# Editing a two-helix minibinder against an Abi family protein

The starting design was a 75-residue minibinder, two helices joined by a loop, lying against an Abi family protein from Bacteroidota (possibly a single domain of it).

Target sequence: MSQFEVVLRNSLNTVLTSHFADPDWIIHQKTGFMKHHSLKHSHYFLKTCVEKTETKLIRKGISVTSGKIIADQTFGFWLAFFLSHHYSLVGGQPIHLFPYKPSAENRASIHDKLHTIKNFRNRVNHCEPLCFSAINIDCTYALHIKTKIYDLVQWVNPTLVSFFEEIDNIEGKIKKVDNL

Starting binder: MTREEIREAYARRAAQIFALMQQDLDEAERRLKSHPDAGDPTFQLGAALFLGAMRTDVDDLFDAQIERAERLRRQ

Computed backbone of the complex, before any changes:
Amino acid sequence: MSQFEVVLRNSLNTVLTSHFADPDWIIHQKTGFMKHHSLKHSHYFLKTCVEKTETKLIRKGISVTSGKIIADQTFGFWLAFFLSHHYSLVGGQPIHLFPYKPSAENRASIHDKLHTIKNFRNRVNHCEPLCFSAINIDCTYALHIKTKIYDLVQWVNPTLVSFFEEIDNIEGKIKKVDNL
Amino acid sequence: MTREEIREAYARRAAQIFALMQQDLDEAERRLKSHPDAGDPTFQLGAALFLGAMRTDVDDLFDAQIERAERLRRQ
């Protein structure tokens, strides 16, 4: 997992630990919210992910702990807490990662932005509208992703937006490289 | 240009842009440590989110461009 994904994971774990008043919620909620009948349609995704990790640890003779289970989950596990069917079952608590979210935005907006940032590794075929010269790097994807990162950062703490804008000069760097 | 020369030009240009962006991110990280809000949890989260996302997305962009150049080389 990237640094971005680790930070989001750890922040979600903190929020959920507080919500359940339980540092071992990821183990104990297999028989709690993760088993809720509304999740039958999605095949109990969260519960299944936790059980797969537990089985793997047991087979290796490794003690099962919440920390090891948390560390073994993919980013898709954590992103799933912004899907409506999981989000509602945890009382909407993941929203508290974004205390400065505009009132017009919601968990679906957050999920879409996070999902887009996660899947930025789209194939070059999404670069088709962009003029592709022999030595030019297509920076449209970086600018698109940058906008979504700034939105999420603003929703976490808006003081950081102006700080990073002063440092961020990708357009100037492209010109500098292209003029070599 | 040959396809090999195109691939090499892409890799060189990508590496140069990446190095310049990493310098800015490293400078931002240094300045964040001395920021008045450095102890604030939401400041820490937002800073880590930005730095982590930007470092990851720059790498993914360059991988995608190199992959495209290699696909064009094979045509």

The first helix followed the target's C-terminal stretch from F163 to D178, with its early turns against the loop around I135. The second laid L49, F50 and A53 on a hydrophobic surface formed by the target's F4, I149 and V153, then continued past F120 and R121.

All structures and binding outcomes here were computed, and none was measured in an assay. Each round edited the best design so far, called the parent.

## The edges and the helical hairpin

Round 1 made E67D, and the variant was predicted to match the parent. Neither acid held a steady target contact from this position late in the second helix, so the shorter side chain presumably had little to lose. The parent stayed.

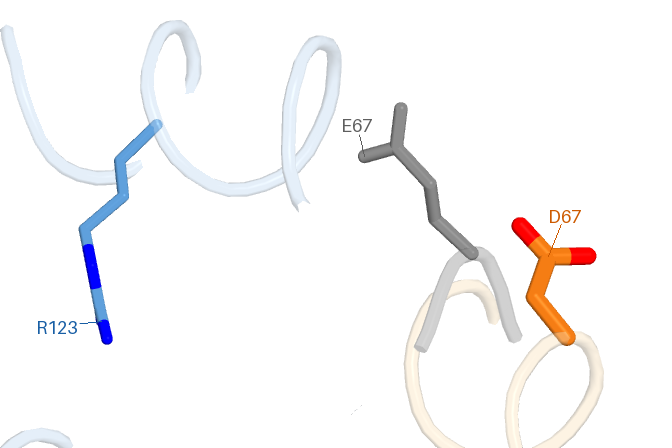
E67D near the target's R123, with the old side chain in gray, the new one in orange and target residues in blue. In every panel, a dashed line is a polar contact in that particular model; some don't hold up in repeat predictions, and the text doesn't count them.

Under L32M, in round 2, predicted affinity went down and the complex could not be placed with confidence. L32, near the end of the first helix, had rested on the target's F163 and F164. Branched leucine may have fitted those rings better than flexible methionine, and the edit was dropped.

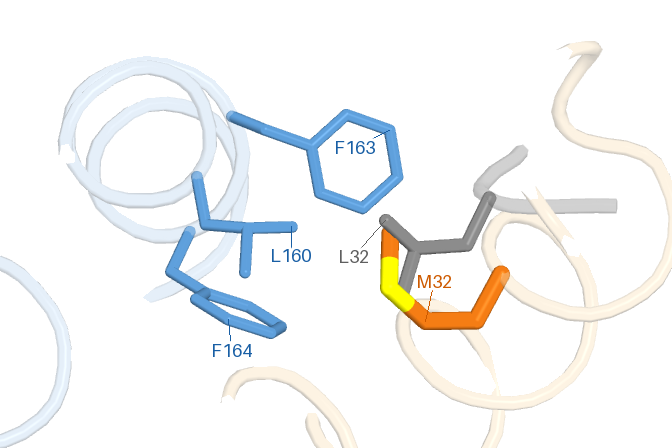
L32M beside the target's L160, F163 and F164.

Edited by R13F/A47L in round 3, the binder was expected to bind less strongly, again without a reliable pose. R13 had formed a salt bridge with the target's D178, which phenylalanine cannot make, while A47 had only grazed the target's L160 and F164. Lost charge or added bulk could have been responsible, and neither edit was kept.

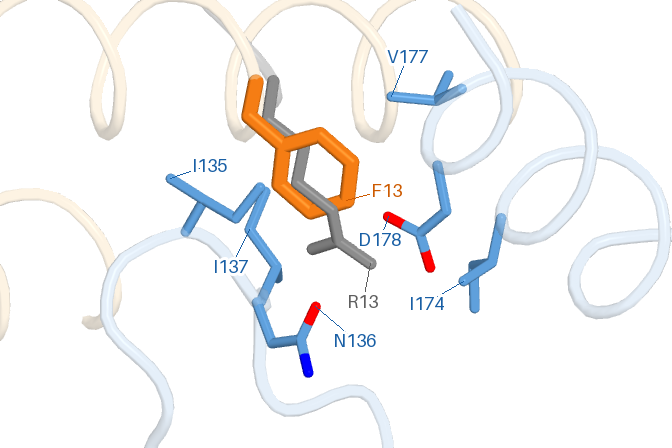
R13F, laid onto the earlier pose, near the target's I137, V177 and D178.

When E67Y was modeled in round 4, the stability of the complex was essentially unchanged. The tyrosine merely brushed the target's N125, so a ring apparently offered no more here than an acid. E67 remained.

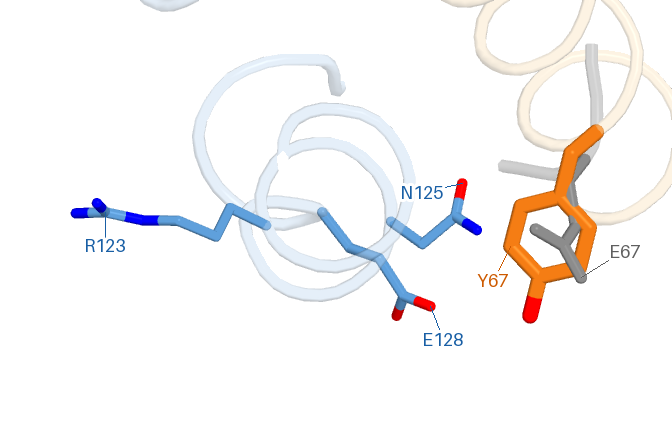
E67Y with the target's R123, N125 and E128.

With M1I/R13T/G46M applied in round 5, predicted binding fell and no trustworthy pose emerged. Binder M1 had made no steady contact, but threonine gave up the charge that paired with the target's D178. Methionine also put a long side chain where glycine had skimmed the target's V153, V156 and L160, possibly crowding them. The effects could not be separated, and the set was discarded.

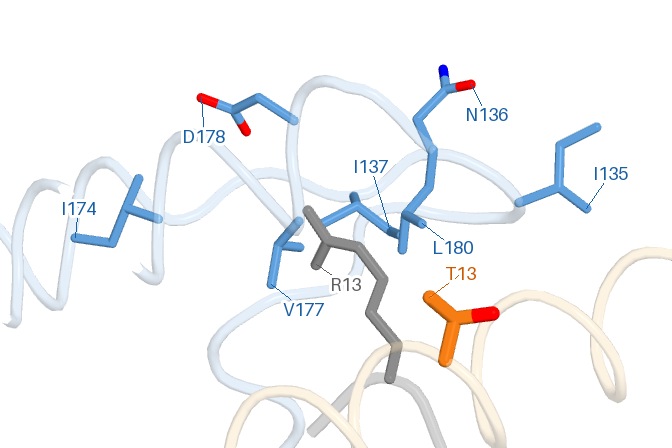
R13T near the target's I137, V177 and D178.

Round 6 tried F43E/L51A, and the parent remained the better predicted binder, with the variant's placement uncertain. In the second helix, F43 had covered the target's L160, and L51 had met F164. Putting a charge on one hydrophobic contact while trimming the other probably weakened this patch, though neither edit was tested alone.

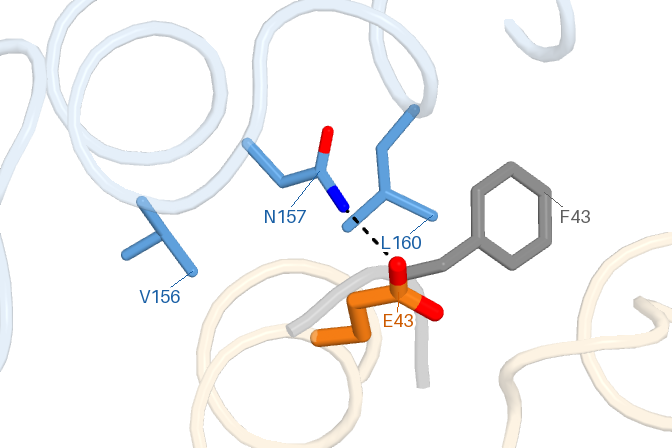
F43E beside the target's V156, N157 and L160.

## The target's C-terminal stretch and nearby loop

Under L20D/A64D/L72I, in round 7, computed affinity held about steady. D20 kept the leucine's contact with the target's K173 and added a backbone hydrogen bond, while D64 settled against the target's V124 and I72 reached F132. Binder Y10 and R13 lost some loop contacts, perhaps offsetting those gains. The parent was retained.

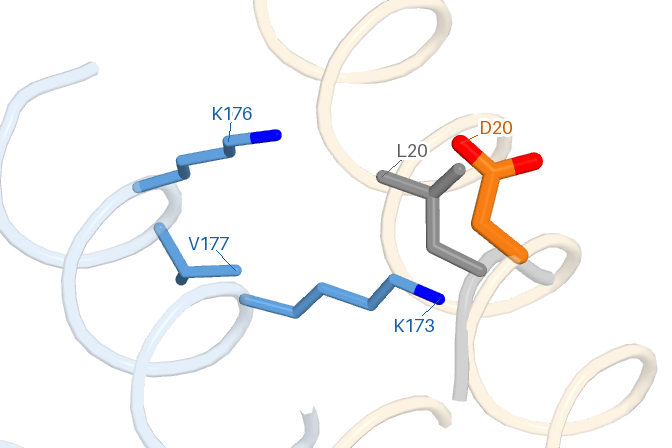
L20D with the target's K173, K176 and V177.

Carrying R71Y in round 8, the binder was predicted to bind about as strongly as before. Neither side chain steadily engaged the target from the end of the second helix, and small contact losses elsewhere had no evident cost. The edit was not adopted.

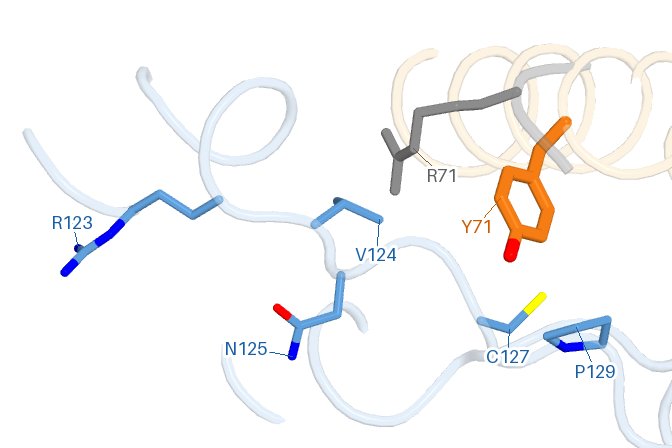
R71Y near the target's R123, V124, N125 and P129.

When R13K was modeled in round 9, the complex was stabilized. Lysine preserved the salt bridge with the target's D178 and the packing on I137 and V177, and it added a contact with I135 and a hydrogen bond to the D178 backbone. The slimmer side chain seemed to deliver the same charge with a better fit. This became the parent.

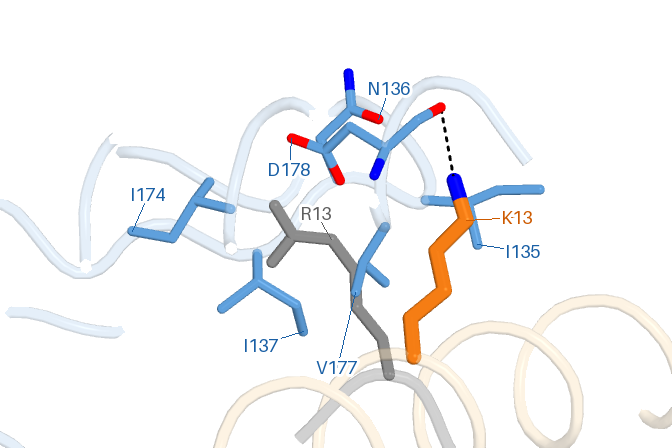
R13K among the target's I135, I137, V177 and D178.

## The middle of the second helix and its flanks

With T56L/D57L applied in round 10, predicted binding rose sharply. Position 56 traded a hydrogen bond to the target's S2 for packing on F4 and K118. L57 kept the aspartate's contacts with the target's F120 and I145 and added A142. Those nonpolar neighbors could do little to satisfy a carboxylate, so leucine plausibly suited them better. Both edits were carried forward, their separate shares unresolved.

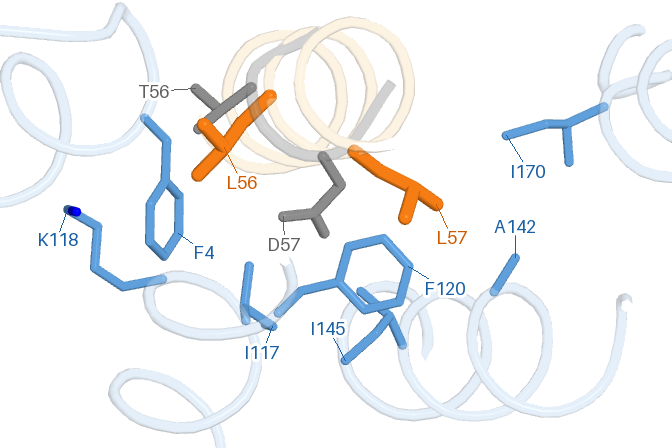
T56L and D57L with the target's F4, K118, F120, A142 and I145.

Round 11 introduced F43Y/A53V/V58S, and the parent stayed by far the better predicted binder. Y43 still lay on the target's L160, but V53 exchanged F4 for I117, and S58 lost a faint contact with I170. The pose moved, pulling binder L49 and F50 off the target's V153. Valine's bulk may have displaced the helix, although no edit could be singled out.

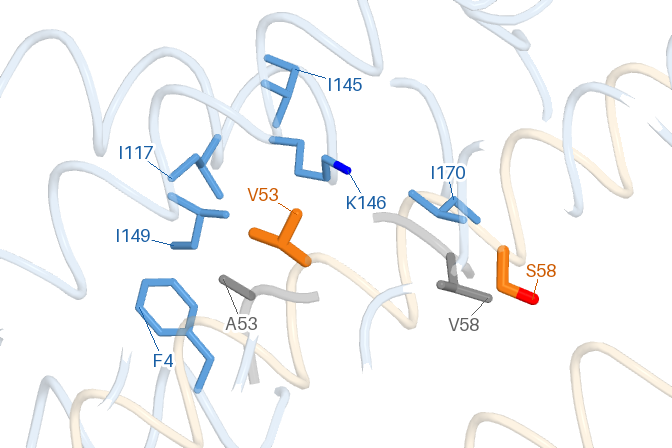
A53V and V58S near the target's F4, I117, I149 and I170.

Under Y10L/A28T/G52A, in round 12, predicted affinity went up. L10 kept the target's L180 but let go of I135, and T28 only grazed I167 where alanine had packed on both F164 and I167. A52 sat on the target's F4, which glycine had hardly reached. The binder shifted, bringing its M21 onto the target's V177 and its D24 into a hydrogen bond with N169. Alanine's methyl group and helix preference may have helped, but the gain belonged to the whole set, which became the parent.

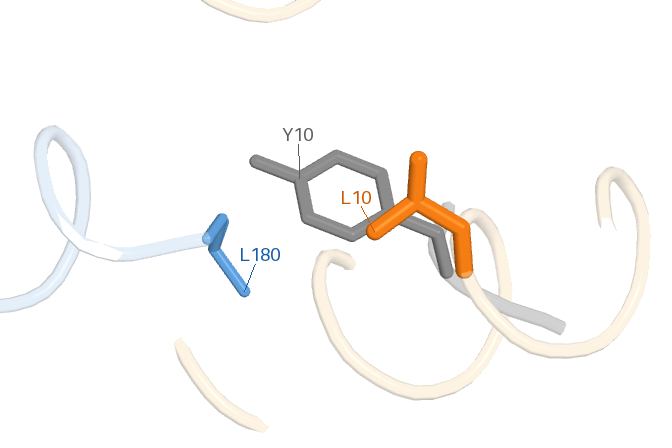
Y10L beside the target's L180, with the old binder laid onto the new pose.

Edited by L49F in round 13, the binder was expected to bind less strongly. Leucine had nestled among the target's F4, I149, L152 and V153, whereas the ring lost I149 and reached V7 and L114. The binder moved, and its K13 and I17 left the target's L180. Phenylalanine was probably too large to preserve the fit, so L49 stayed.

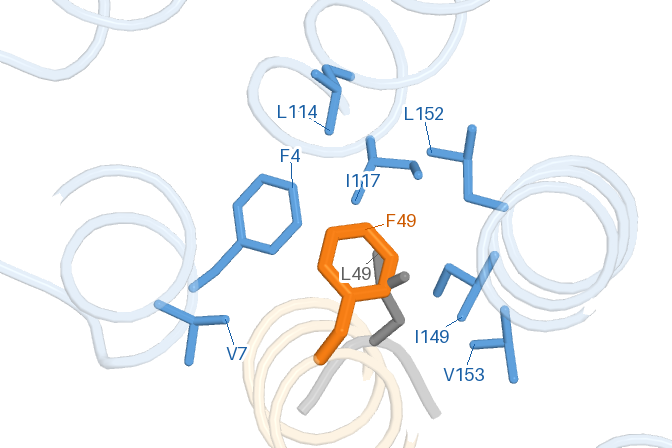
L49F among the target's F4, V7, L114, I149, L152 and V153.

## Both helices along the target's C-terminal face

When M21R was modeled in round 14, the complex was strongly destabilized. Methionine, midway along the first helix, had packed on the target's K173 and V177, but arginine found no steady partner. A positive charge beside a lysine and a valine was likely a poor substitute for a nonpolar chain, and it was rejected.

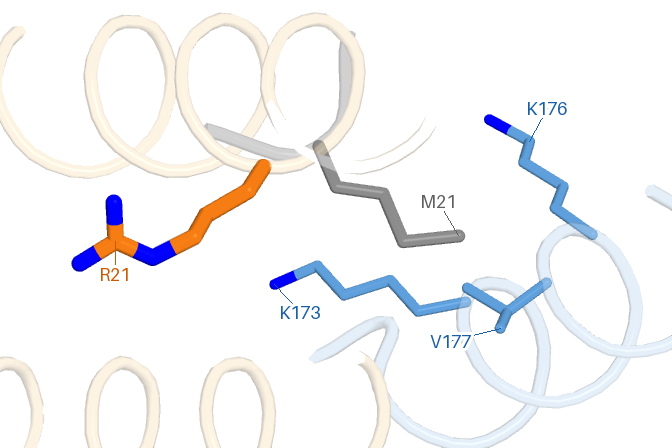
M21R near the target's K173, K176 and V177.

With E27R/T42S/L72M applied in round 15, predicted binding dropped steeply. R27 gained a salt bridge with the target's E166 but sat near the like charge of K173. S42 swapped packing on the target's V156 and N157 for a hydrogen bond to N157, while position 72 remained out of contact. The pose shifted, and binder F18 and M21 lost the target's V177. The new polar bonds apparently did not compensate, and the parent stood.

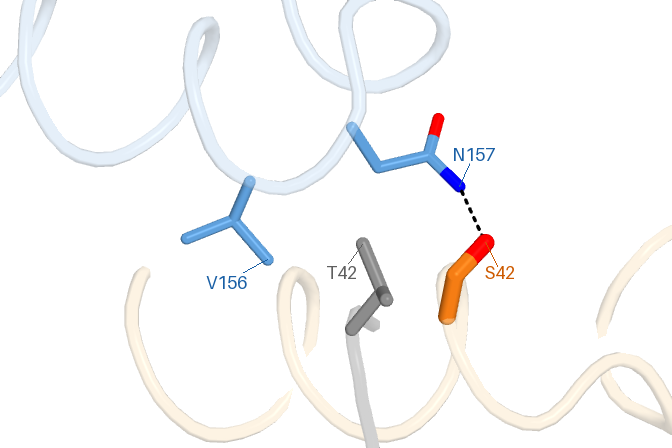
T42S beside the target's V156 and N157.

Round 16 made the reversion L56T, and the parent was again the better predicted binder. L56 had by now settled on the target's F120 and R121, whereas threonine returned to S2, and the first helix lost contacts with V177 and L180. This single edit showed that leucine at 56 contributed in its own right, probably through its longer hydrophobic reach.

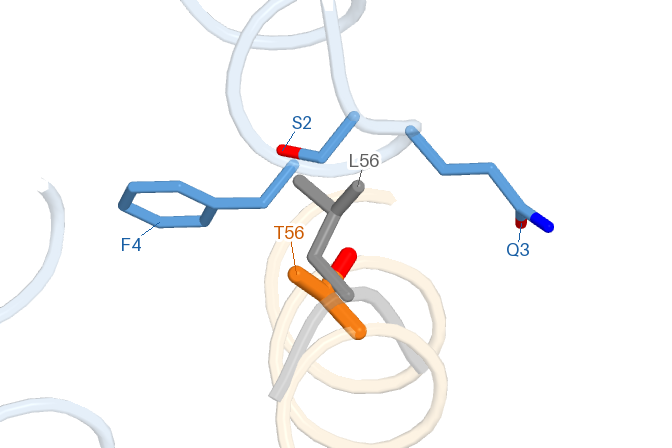
L56T with the target's S2, Q3 and F4, the old binder laid onto the new pose.

Under M21F/L61F, in round 17, computed affinity went down. F21 kept the target's K173 but traded V177 for I170, and F61 left I174 and V177 for I137, C139 and A142. The pose shifted, suggesting that one or both rings fitted poorly around the target's V177. Neither edit was kept.

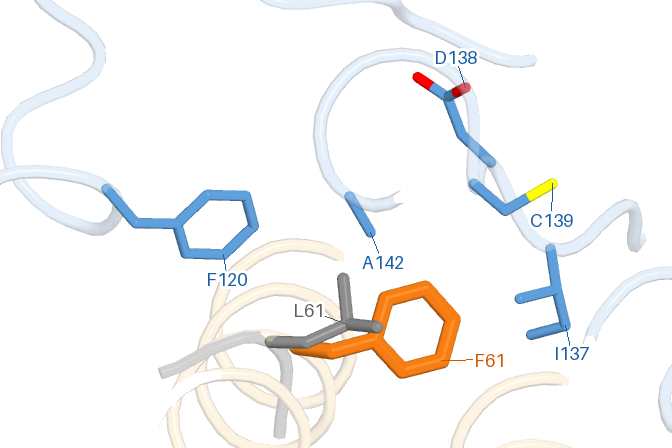
L61F near the target's I137, C139 and A142, with the old binder laid onto the new pose.

## What the target wants from a binder

The best design came from round 12 and carried Y10L/R13K/A28T/G52A/T56L/D57L. It had a confidently modeled interface and was predicted to bind far better than the start.

Final binder: MTREEIREALARKAAQIFALMQQDLDETERRLKSHPDAGDPTFQLGAALFLAAMRLLVDDLFDAQIERAERLRRQ

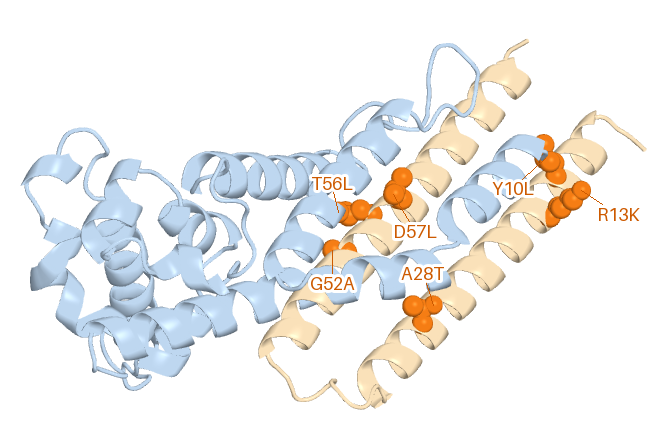
The final complex, with the target in pale blue, the binder in pale orange and the side chains that differ from the start as orange spheres.

The predictions favored a continuous hydrophobic face on the binder's second helix. Leucine suited position 49, against the target's F4, I149, L152 and V153, with alanines at 52 and 53 alongside. Leucines at 56 and 57 covered the target's F120 and A142, with the direct evidence resting on 56. Near the hairpin turn, binder L32 and F43 held the target's F163 and L160.

Along the target's C-terminal stretch, the models preferred methionine at binder position 21 and retained leucine at 61, both on V177. Lysine outdid arginine at 13, although in the final pose it packed on the target's L180, and binder R68 supplied the salt bridge to D178. Positions 67 and 71 tolerated substitution in the starting pose, but both touched the target's F132 in the final one, so that freedom may not carry over.

The predictions argued against a ring at 49, a positive charge at 21, methionine at 32 and threonine at 56. Combined edits also cautioned against adding bulk at 46, 47, 53 or 61. Overall, they favored well-fitted aliphatic side chains that let both helices stay seated.